Reshaping a minibinder against a phage SaV-like protein

Our target is a SaV-like protein from an uncultured Caudovirales phage, or possibly one domain of it: MSFFVKKAEPKEIKIPQRIRNLDRASLLQWFDNSIMSLGASFDKWRYHDGPIGEVDDAIIALNNIWEELQGRVDAHN

Our starting design is an 86-residue minibinder: QSFSEELLKNPEAAQAFTELLEALQAFGSGGLSEETARRIFDVFSRMEEEAKSSGSSPRIIRIIRRMKRMARYLLRVARKKKKKKQ

A model of the two together, with the target as the first chain:
């Protein structure tokens, strides 16, 4: 329910120009690789004393890519 | 065959992924409920089953499993938090 209301309004998040400039195929590939990186950094933090900053960085990058992908779908028409 | 395309085609999975990212970002503030964490886990568990039965690539299945592992951790944290509030 709340997600539909949230999606109806334009986002005011600053998405890096690097992400905005990528073609769709490259952005999809980067997203998939970012999920793999998030999973790896999360496991490293949880099980191998890895730095939490890697997890934070992966989440930030992934959120930016995901928001750009969703924004492109919404603007398709 | 990319995982991102599978998410974009499946509104339930896309929503669960969005909720996972939000939960991870708010991890220290403790806002995630046990019910939400379990729902996220169940969605990706079902997605894994569908990917396996449809012959999806090992890479796609591995990505889904990583999402499940993170959701399982969030679920465990939510359960411990519930016990601690007693």
């Amino acid at each position: 329910m709340s997600f539909f209301v949230k999606k109806a309004e334009p986002k005011e998040i600053k998405i890096p120009q690097r992400i905005r400039n990528l073609d769709r195929a490259s952005l999809l590939q980067w997203f998939d690789n970012s999920i793999m990186s998030l999973g790896a950094s999360f496991d490293k933090w949880r099980y191998h004393d890895g730095p939490i900053g890697e997890v934070d960085d992966a989440i930030i990058a992934l959120n930016n890519i995901w928001e750009e992908l969703q924004g492109r779908v919404d603007a398709h028409n | 065959q990319s995982f991102s395309e599978e998410l974009l085609k499946n509104p339930e999975a896309a929503q669960a992924f969005t909720e996972l990212l939000e939960a991870l970002q708010a991890f220290g503030s403790g806002g995630l409920s046990e019910e939400t964490a379990r729902r996220i886990f169940d969605v990706f568990s079902r997605m894994e089953e569908e990917a396996k039965s449809s012959g999806s690539s090992p890479r796609i299945i591995r990505i889904i499993r990583r999402m499940k592992r993170m959701a399982r951790y969030l679920l465990r944290v939510a359960r411990k938090k519930k016990k601690k509030k007693q």

The site is mostly helical, with a hydrophobic stretch that includes the target's Phe31, Ile35, Leu38, Phe42, Leu62 and Trp66, and polar residues around it. The binder meets it with helices 1, 2 and 4. Every structure and outcome here is computed, not measured. Each round mutates the best binder so far, which we call the parent.

Round 1. We begin with S4I and I63M together. Binder Ser4 hydrogen-bonds to the target's Leu28 backbone and Asp32 and touches Phe31, while binder Ile63 rests against target Ile35 and Met36. The binder bearing both is predicted to underperform the parent. Ile4 reaches target Trp66 and Leu69, and Met63 adds Asp32, but the serine's hydrogen bonds vanish, as does binder Phe3's backbone bond to Asp32. Isoleucine may be too bulky here, though we cannot separate the mutations.

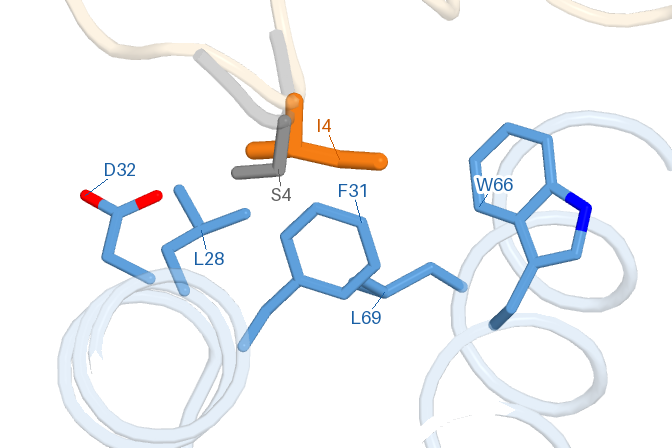
S4I beside target Leu28, Phe31, Asp32, Trp66 and Leu69, with the old side chain gray, the new one orange and the target's residues blue. These views use one predicted model apiece and draw its polar contacts as dashes; the description keeps to bonds found in a majority of the models.

Round 2. Next is Y73W, on helix 4, where the tyrosine lies against the target's Phe42, Trp45 and Arg46. Predicted affinity is reduced. Tryptophan keeps those partners and adds target Phe4, but binder Leu24 loses Phe42 and binder Arg62 loses Met36. Perhaps this parent has to shift to accommodate the larger ring.

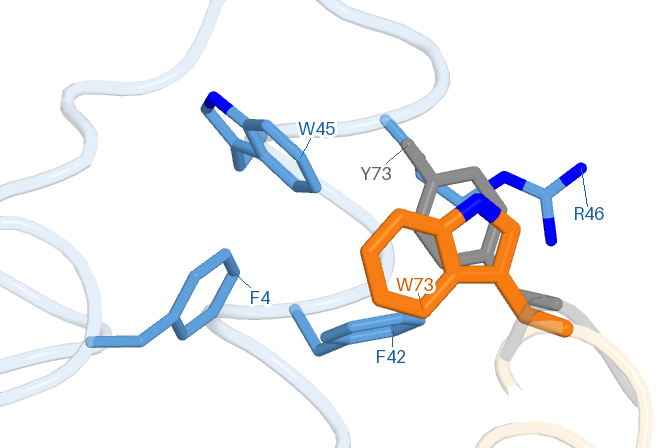
Y73W with target Phe4, Phe42, Trp45 and Arg46.

Round 3. Now we pair F17S with M67W. Binder Phe17 sits among target Phe31, Ile35, Leu62 and Trp66, and binder Met67 touches Ile35. In silico, this looks like a large downgrade, and no reliable binding pose emerges. Serine could leave a hydrophobic hollow unfilled, tryptophan could crowd its neighbors, or both.

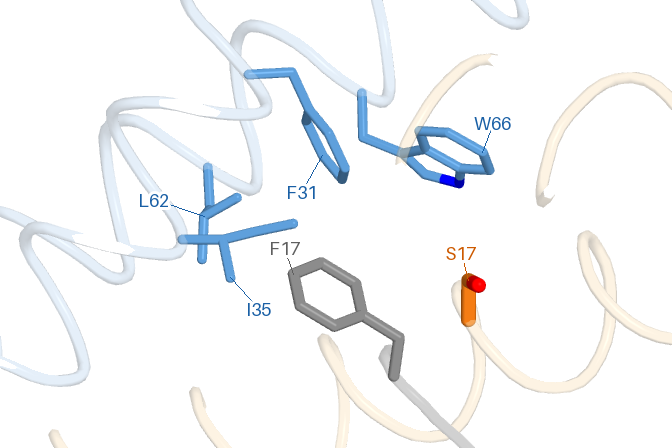
F17S with target Phe31, Ile35, Leu62 and Trp66.

Round 4. R76E reverses a charge on helix 4, where the binder's arginine sits near the target's likewise positive Arg46. Modelled affinity stands level with the parent's. The glutamate finds no lasting partner, so the original repulsion probably costs little. We keep the parent, as we do after every tie.

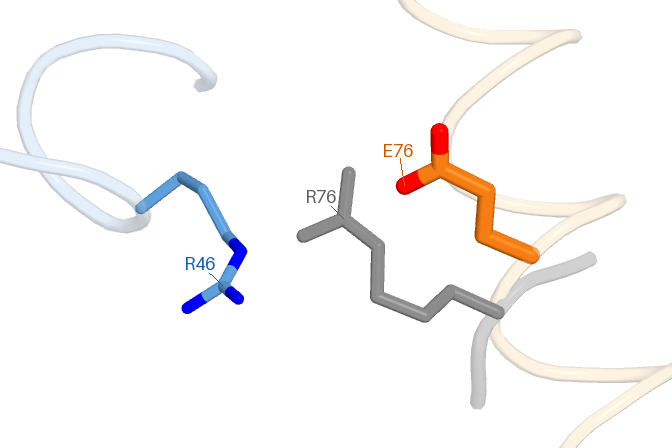
R76E near target Arg46.

Round 5. L24A and Q25H change neighbors on helix 2. Both original residues touch target Ile59, and the leucine also touches Phe42. The variant is predicted to fall far short of the parent, and it has no trustworthy pose. Packing around Ile59 may be disturbed, but this round cannot tell us which mutation is responsible.

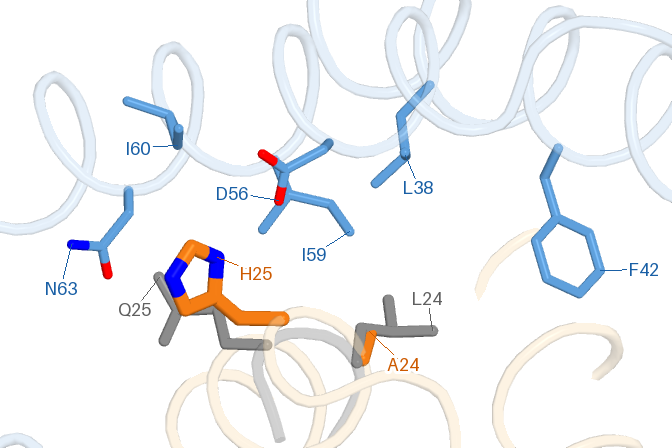
L24A and Q25H with target Leu38, Phe42, Asp56, Ile59, Ile60 and Asn63.

Round 6. With Y73M we return to the tyrosine facing target Phe42, Trp45 and Arg46. Computed affinity drops. Methionine misses Trp45, and farther away the binder's Ser4 and Arg66 lose hydrogen bonds to the target. A flat ring probably covers this aromatic patch better than a thin, flexible chain.

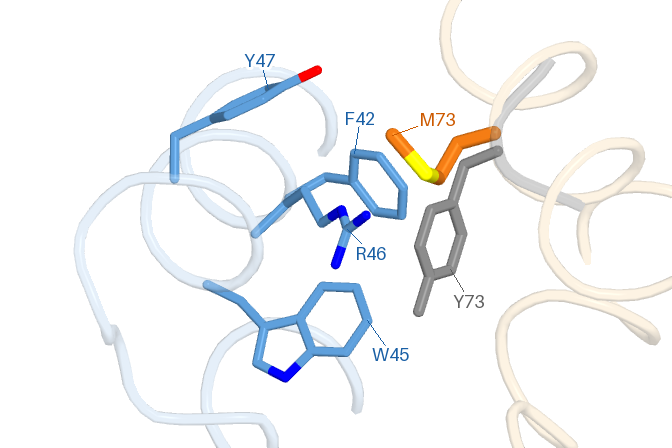
Y73M with target Phe42, Trp45, Arg46 and Tyr47.

Round 7. R66K alters a helix 4 arginine that touches target Met36 and Gly39 and hydrogen-bonds to the Met36 backbone. The prediction looks like a wash. Lysine only leans on Met36, which suggests that the hydrogen bond is dispensable.

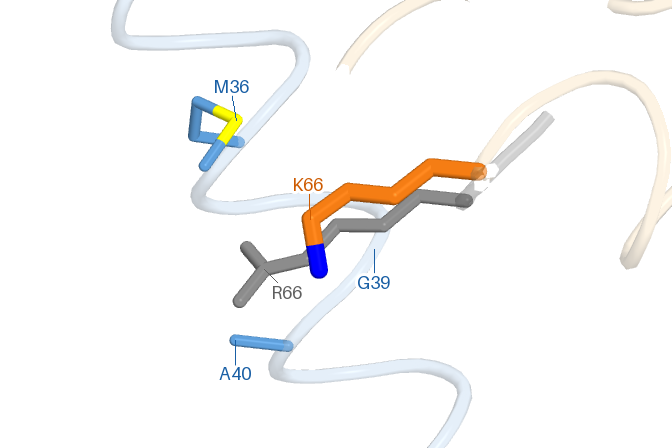
R66K with target Met36, Gly39 and Ala40.

Round 8. A14R lengthens a helix 2 residue whose only partner is target Trp66. Predicted affinity stands above the parent's. Arginine keeps Trp66, lies along target Gln70 and hydrogen-bonds to it, and forms a salt bridge with Asp74. Other contacts shuffle, but the likely gain is that a long, positive side chain reaches polar partners that alanine cannot. This becomes the parent.

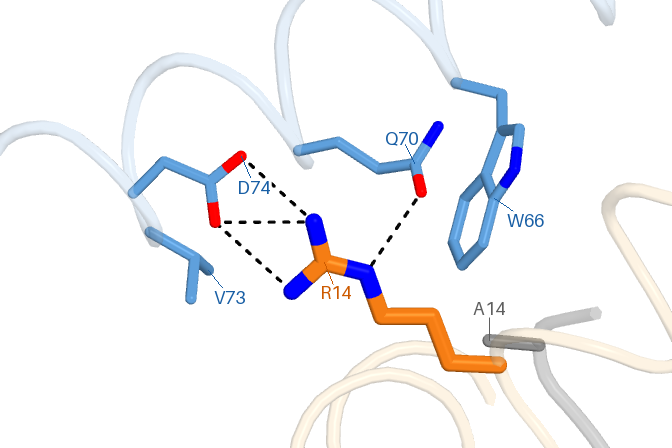
A14R with target Trp66, Gln70, Val73 and Asp74.

Round 9. L7Y changes the helix 1 leucine nestled against target Phe31 and Trp66. This binder is predicted to do far worse than its parent, and it settles into no dependable pose. A rigid ring with a polar tip may simply not fit beside those aromatics.

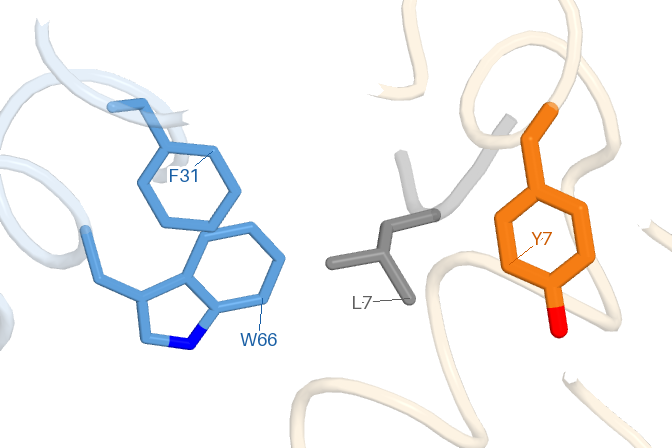
L7Y, laid onto the earlier design's pose, with target Phe31 and Trp66.

Round 10. L24K replaces a leucine that, in this parent, touches only target Ile59. Predicted affinity is sharply reduced. Lysine still reaches Ile59, while binder Gln25 loses a hydrogen bond to target Asn63 and binder Phe27 shifts from target Phe4 to Phe42. The contacts hardly explain so large a drop; burying a charge among hydrophobic residues is a plausible cause.

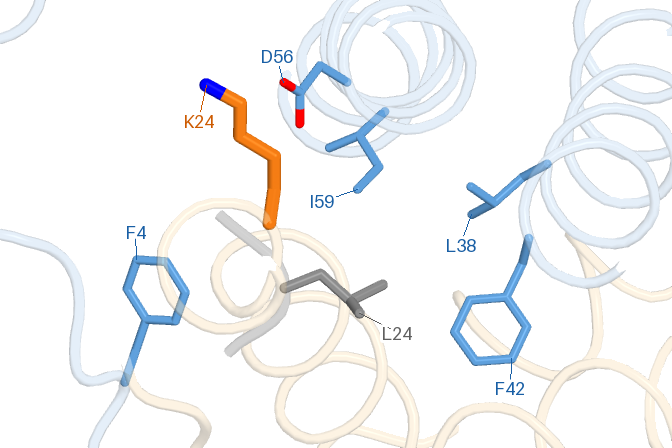
L24K with target Phe4, Leu38, Phe42, Asp56 and Ile59.

Round 11. R66L revisits the arginine that bonds to the target's Met36 backbone and now touches Met36, Gly39 and Ala40. Computationally, it makes little difference. Leucine keeps only Gly39. Taken with the lysine result, this suggests that neither charge nor hydrogen bonding matters much here.

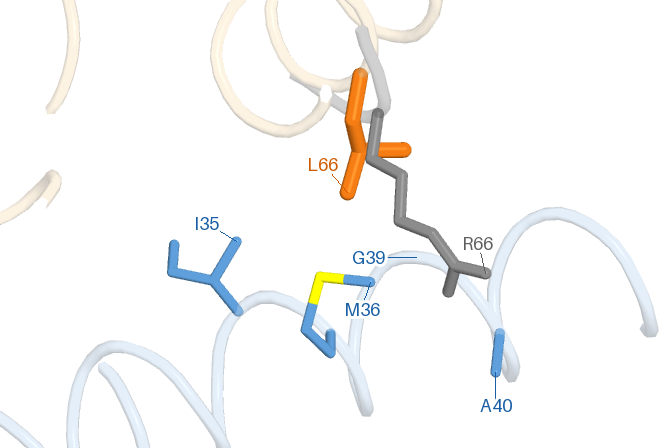
R66L with target Ile35, Met36, Gly39 and Ala40.

Round 12. F17M changes the ring surrounded by target Phe31, Ile35, Leu62 and Trp66. Modelled affinity rises above the parent's. Methionine holds all of these except Ile35, and binder Ser4 regains a backbone partner in target Leu28, lost in round 8. A flexible hydrophobic chain may let the surfaces settle together more comfortably. We carry it forward.

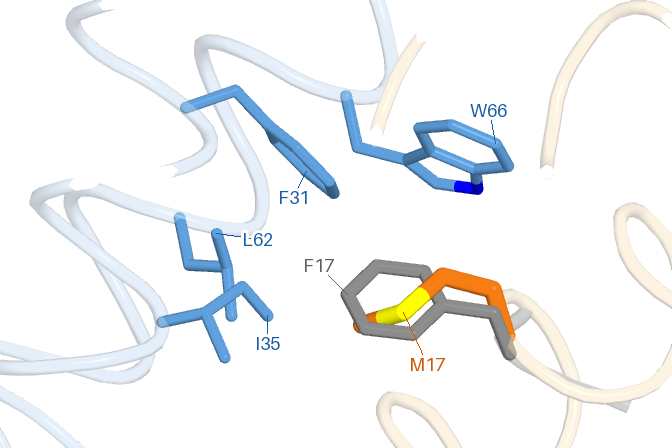
F17M with target Phe31, Ile35, Leu62 and Trp66.

Round 13. We combine S4A with L20F. Binder Ser4 touches target Phe31 and hydrogen-bonds to Leu28 and Asp32, whereas binder Leu20 has no consistent partner. The binder bearing both is predicted to outperform the parent. Ala4 fits against Leu28 and Phe31 and keeps the backbone bond to Asp32, while Phe20 reaches target Leu38. Either could supply the gain, but the serine's hydroxyl appears unnecessary. Both join the parent.

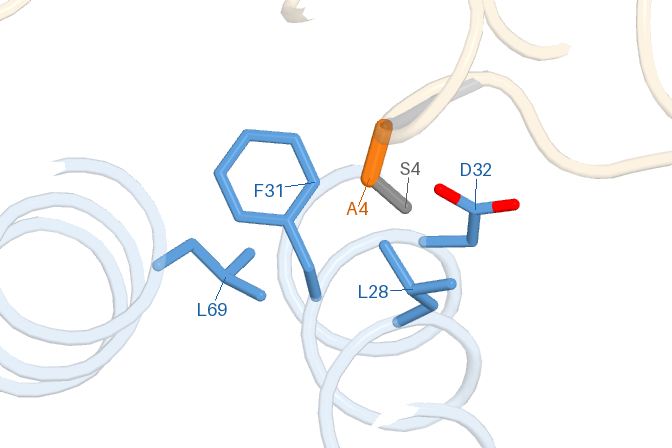
S4A with target Leu28, Phe31, Asp32 and Leu69.

Round 14. F3M changes a helix 1 residue whose ring touches target Phe31 and Ile35 and whose backbone bonds to Asp32. Predicted affinity is essentially unchanged. Methionine retains only the backbone bond, so the ring's packing seems to contribute little.

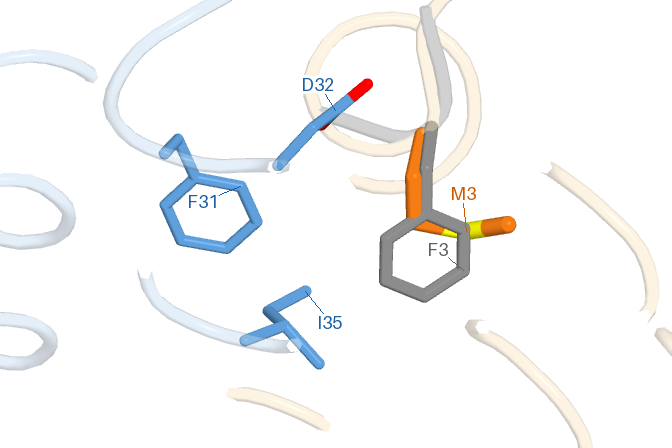
F3M with target Phe31, Asp32 and Ile35.

Round 15. Now L24A comes alone, shortening the leucine beside target Ile59. In the model, it looks like a draw. Alanine still touches Ile59, so bulk appears optional here. That casts suspicion on Q25H in round 5, although the parent has since changed, and Phe20 might now compensate for the missing leucine.

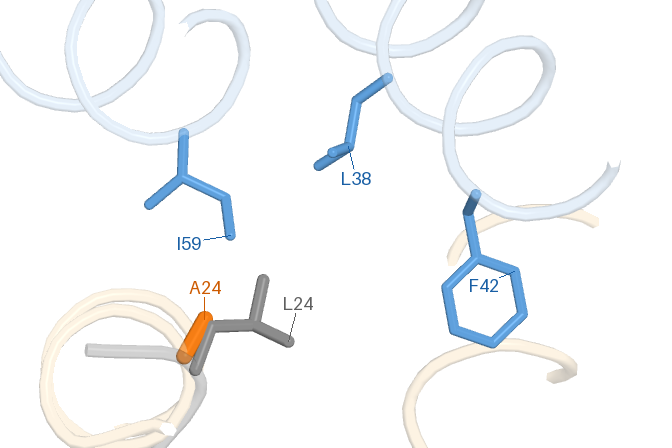
L24A with target Leu38, Phe42 and Ile59.

Round 16. L7F again replaces the leucine against target Phe31 and Trp66. Computed affinity falls below the parent's. Phenylalanine keeps only Trp66; binder Ala4 also loses target Leu28, Met17 loses Leu62, and Arg59 loses its hydrogen bond to Asn33. Since tyrosine also fares badly, the trouble is probably the size and shape of a ring, beyond any hydroxyl.

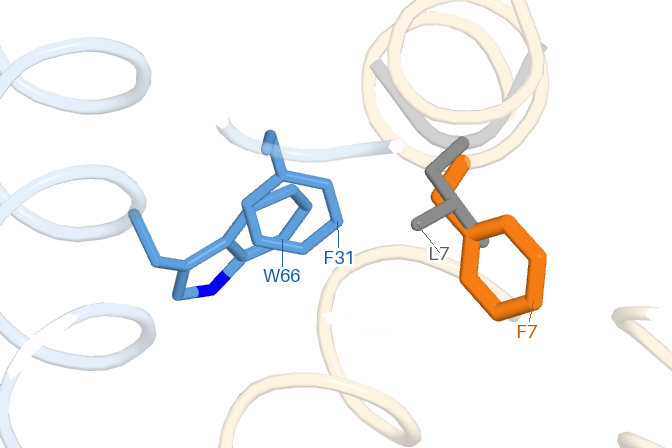
L7F with target Phe31 and Trp66.

Round 17. We repeat Y73W on the current parent, whose tyrosine still meets target Phe42, Trp45 and Arg46. The variant is predicted to perform like the parent. Tryptophan again adds target Phe4, this time with no losses elsewhere. Its cost seems to depend on the surrounding design, and in neither setting does the extra contact help.

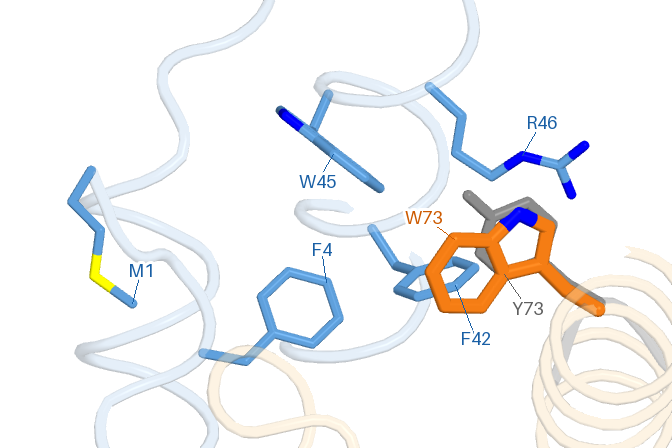
Y73W with target Met1, Phe4, Phe42, Trp45 and Arg46.

Round 18. F3Y adds a hydroxyl to the binder ring beside target Phe31 and Ile35. Expected affinity stays about the same. Tyrosine keeps Ile35 and the backbone bond to Asp32 but lets go of Phe31. As with methionine, the side chain seems to matter little.

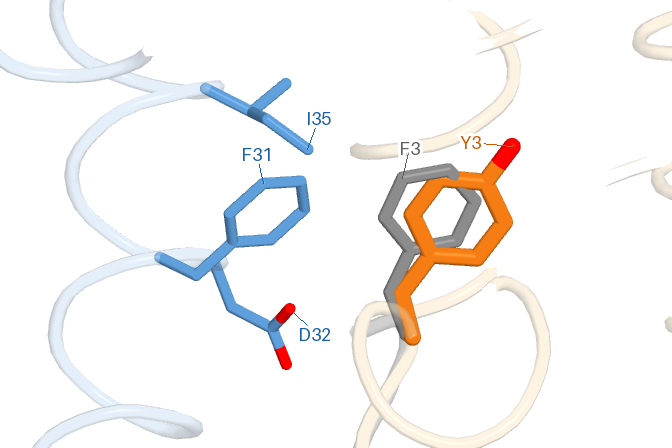
F3Y with target Phe31, Asp32 and Ile35.

The best design overall is the one from round 13, carrying S4A, A14R, F17M and L20F. It is predicted to bind far better than the starting design, with a confidently modelled interface.

Here is its sequence: QSFAEELLKNPEARQAMTEFLEALQAFGSGGLSEETARRIFDVFSRMEEEAKSSGSSPRIIRIIRRMKRMARYLLRVARKKKKKKQ

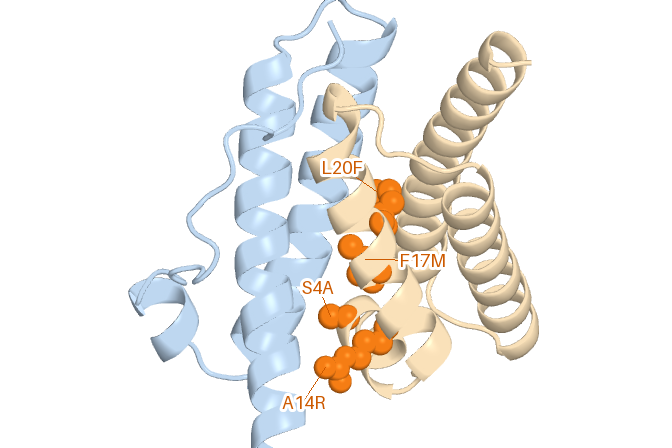
The final complex, with the target pale blue, the binder pale orange and the side chains that differ from the start as orange spheres.

So what does this target want? The predictions favor hydrophobic side chains of the right shape around its Phe31 and Trp66: leucine at binder position 7, and methionine over phenylalanine at 17. Just beyond, they favor arginine at binder position 14, reaching target Gln70 and Asp74. They also favor alanine at 4 together with phenylalanine at 20, which meets target Leu38, though these are only tested as a pair. At binder position 73, an aromatic ring suits the target's Phe42, Trp45 and Arg46, with tyrosine the safer choice.

Binder positions 3, 66 and 76 tolerate the replacements tried, and 24 accepts alanine in the best design. The predictions argue against rings at 7, lysine at 24 and methionine at 73, and against the pairs S4I with I63M, F17S with M67W, and L24A with Q25H. Throughout, they favor a comfortable fit over simply touching more of the target.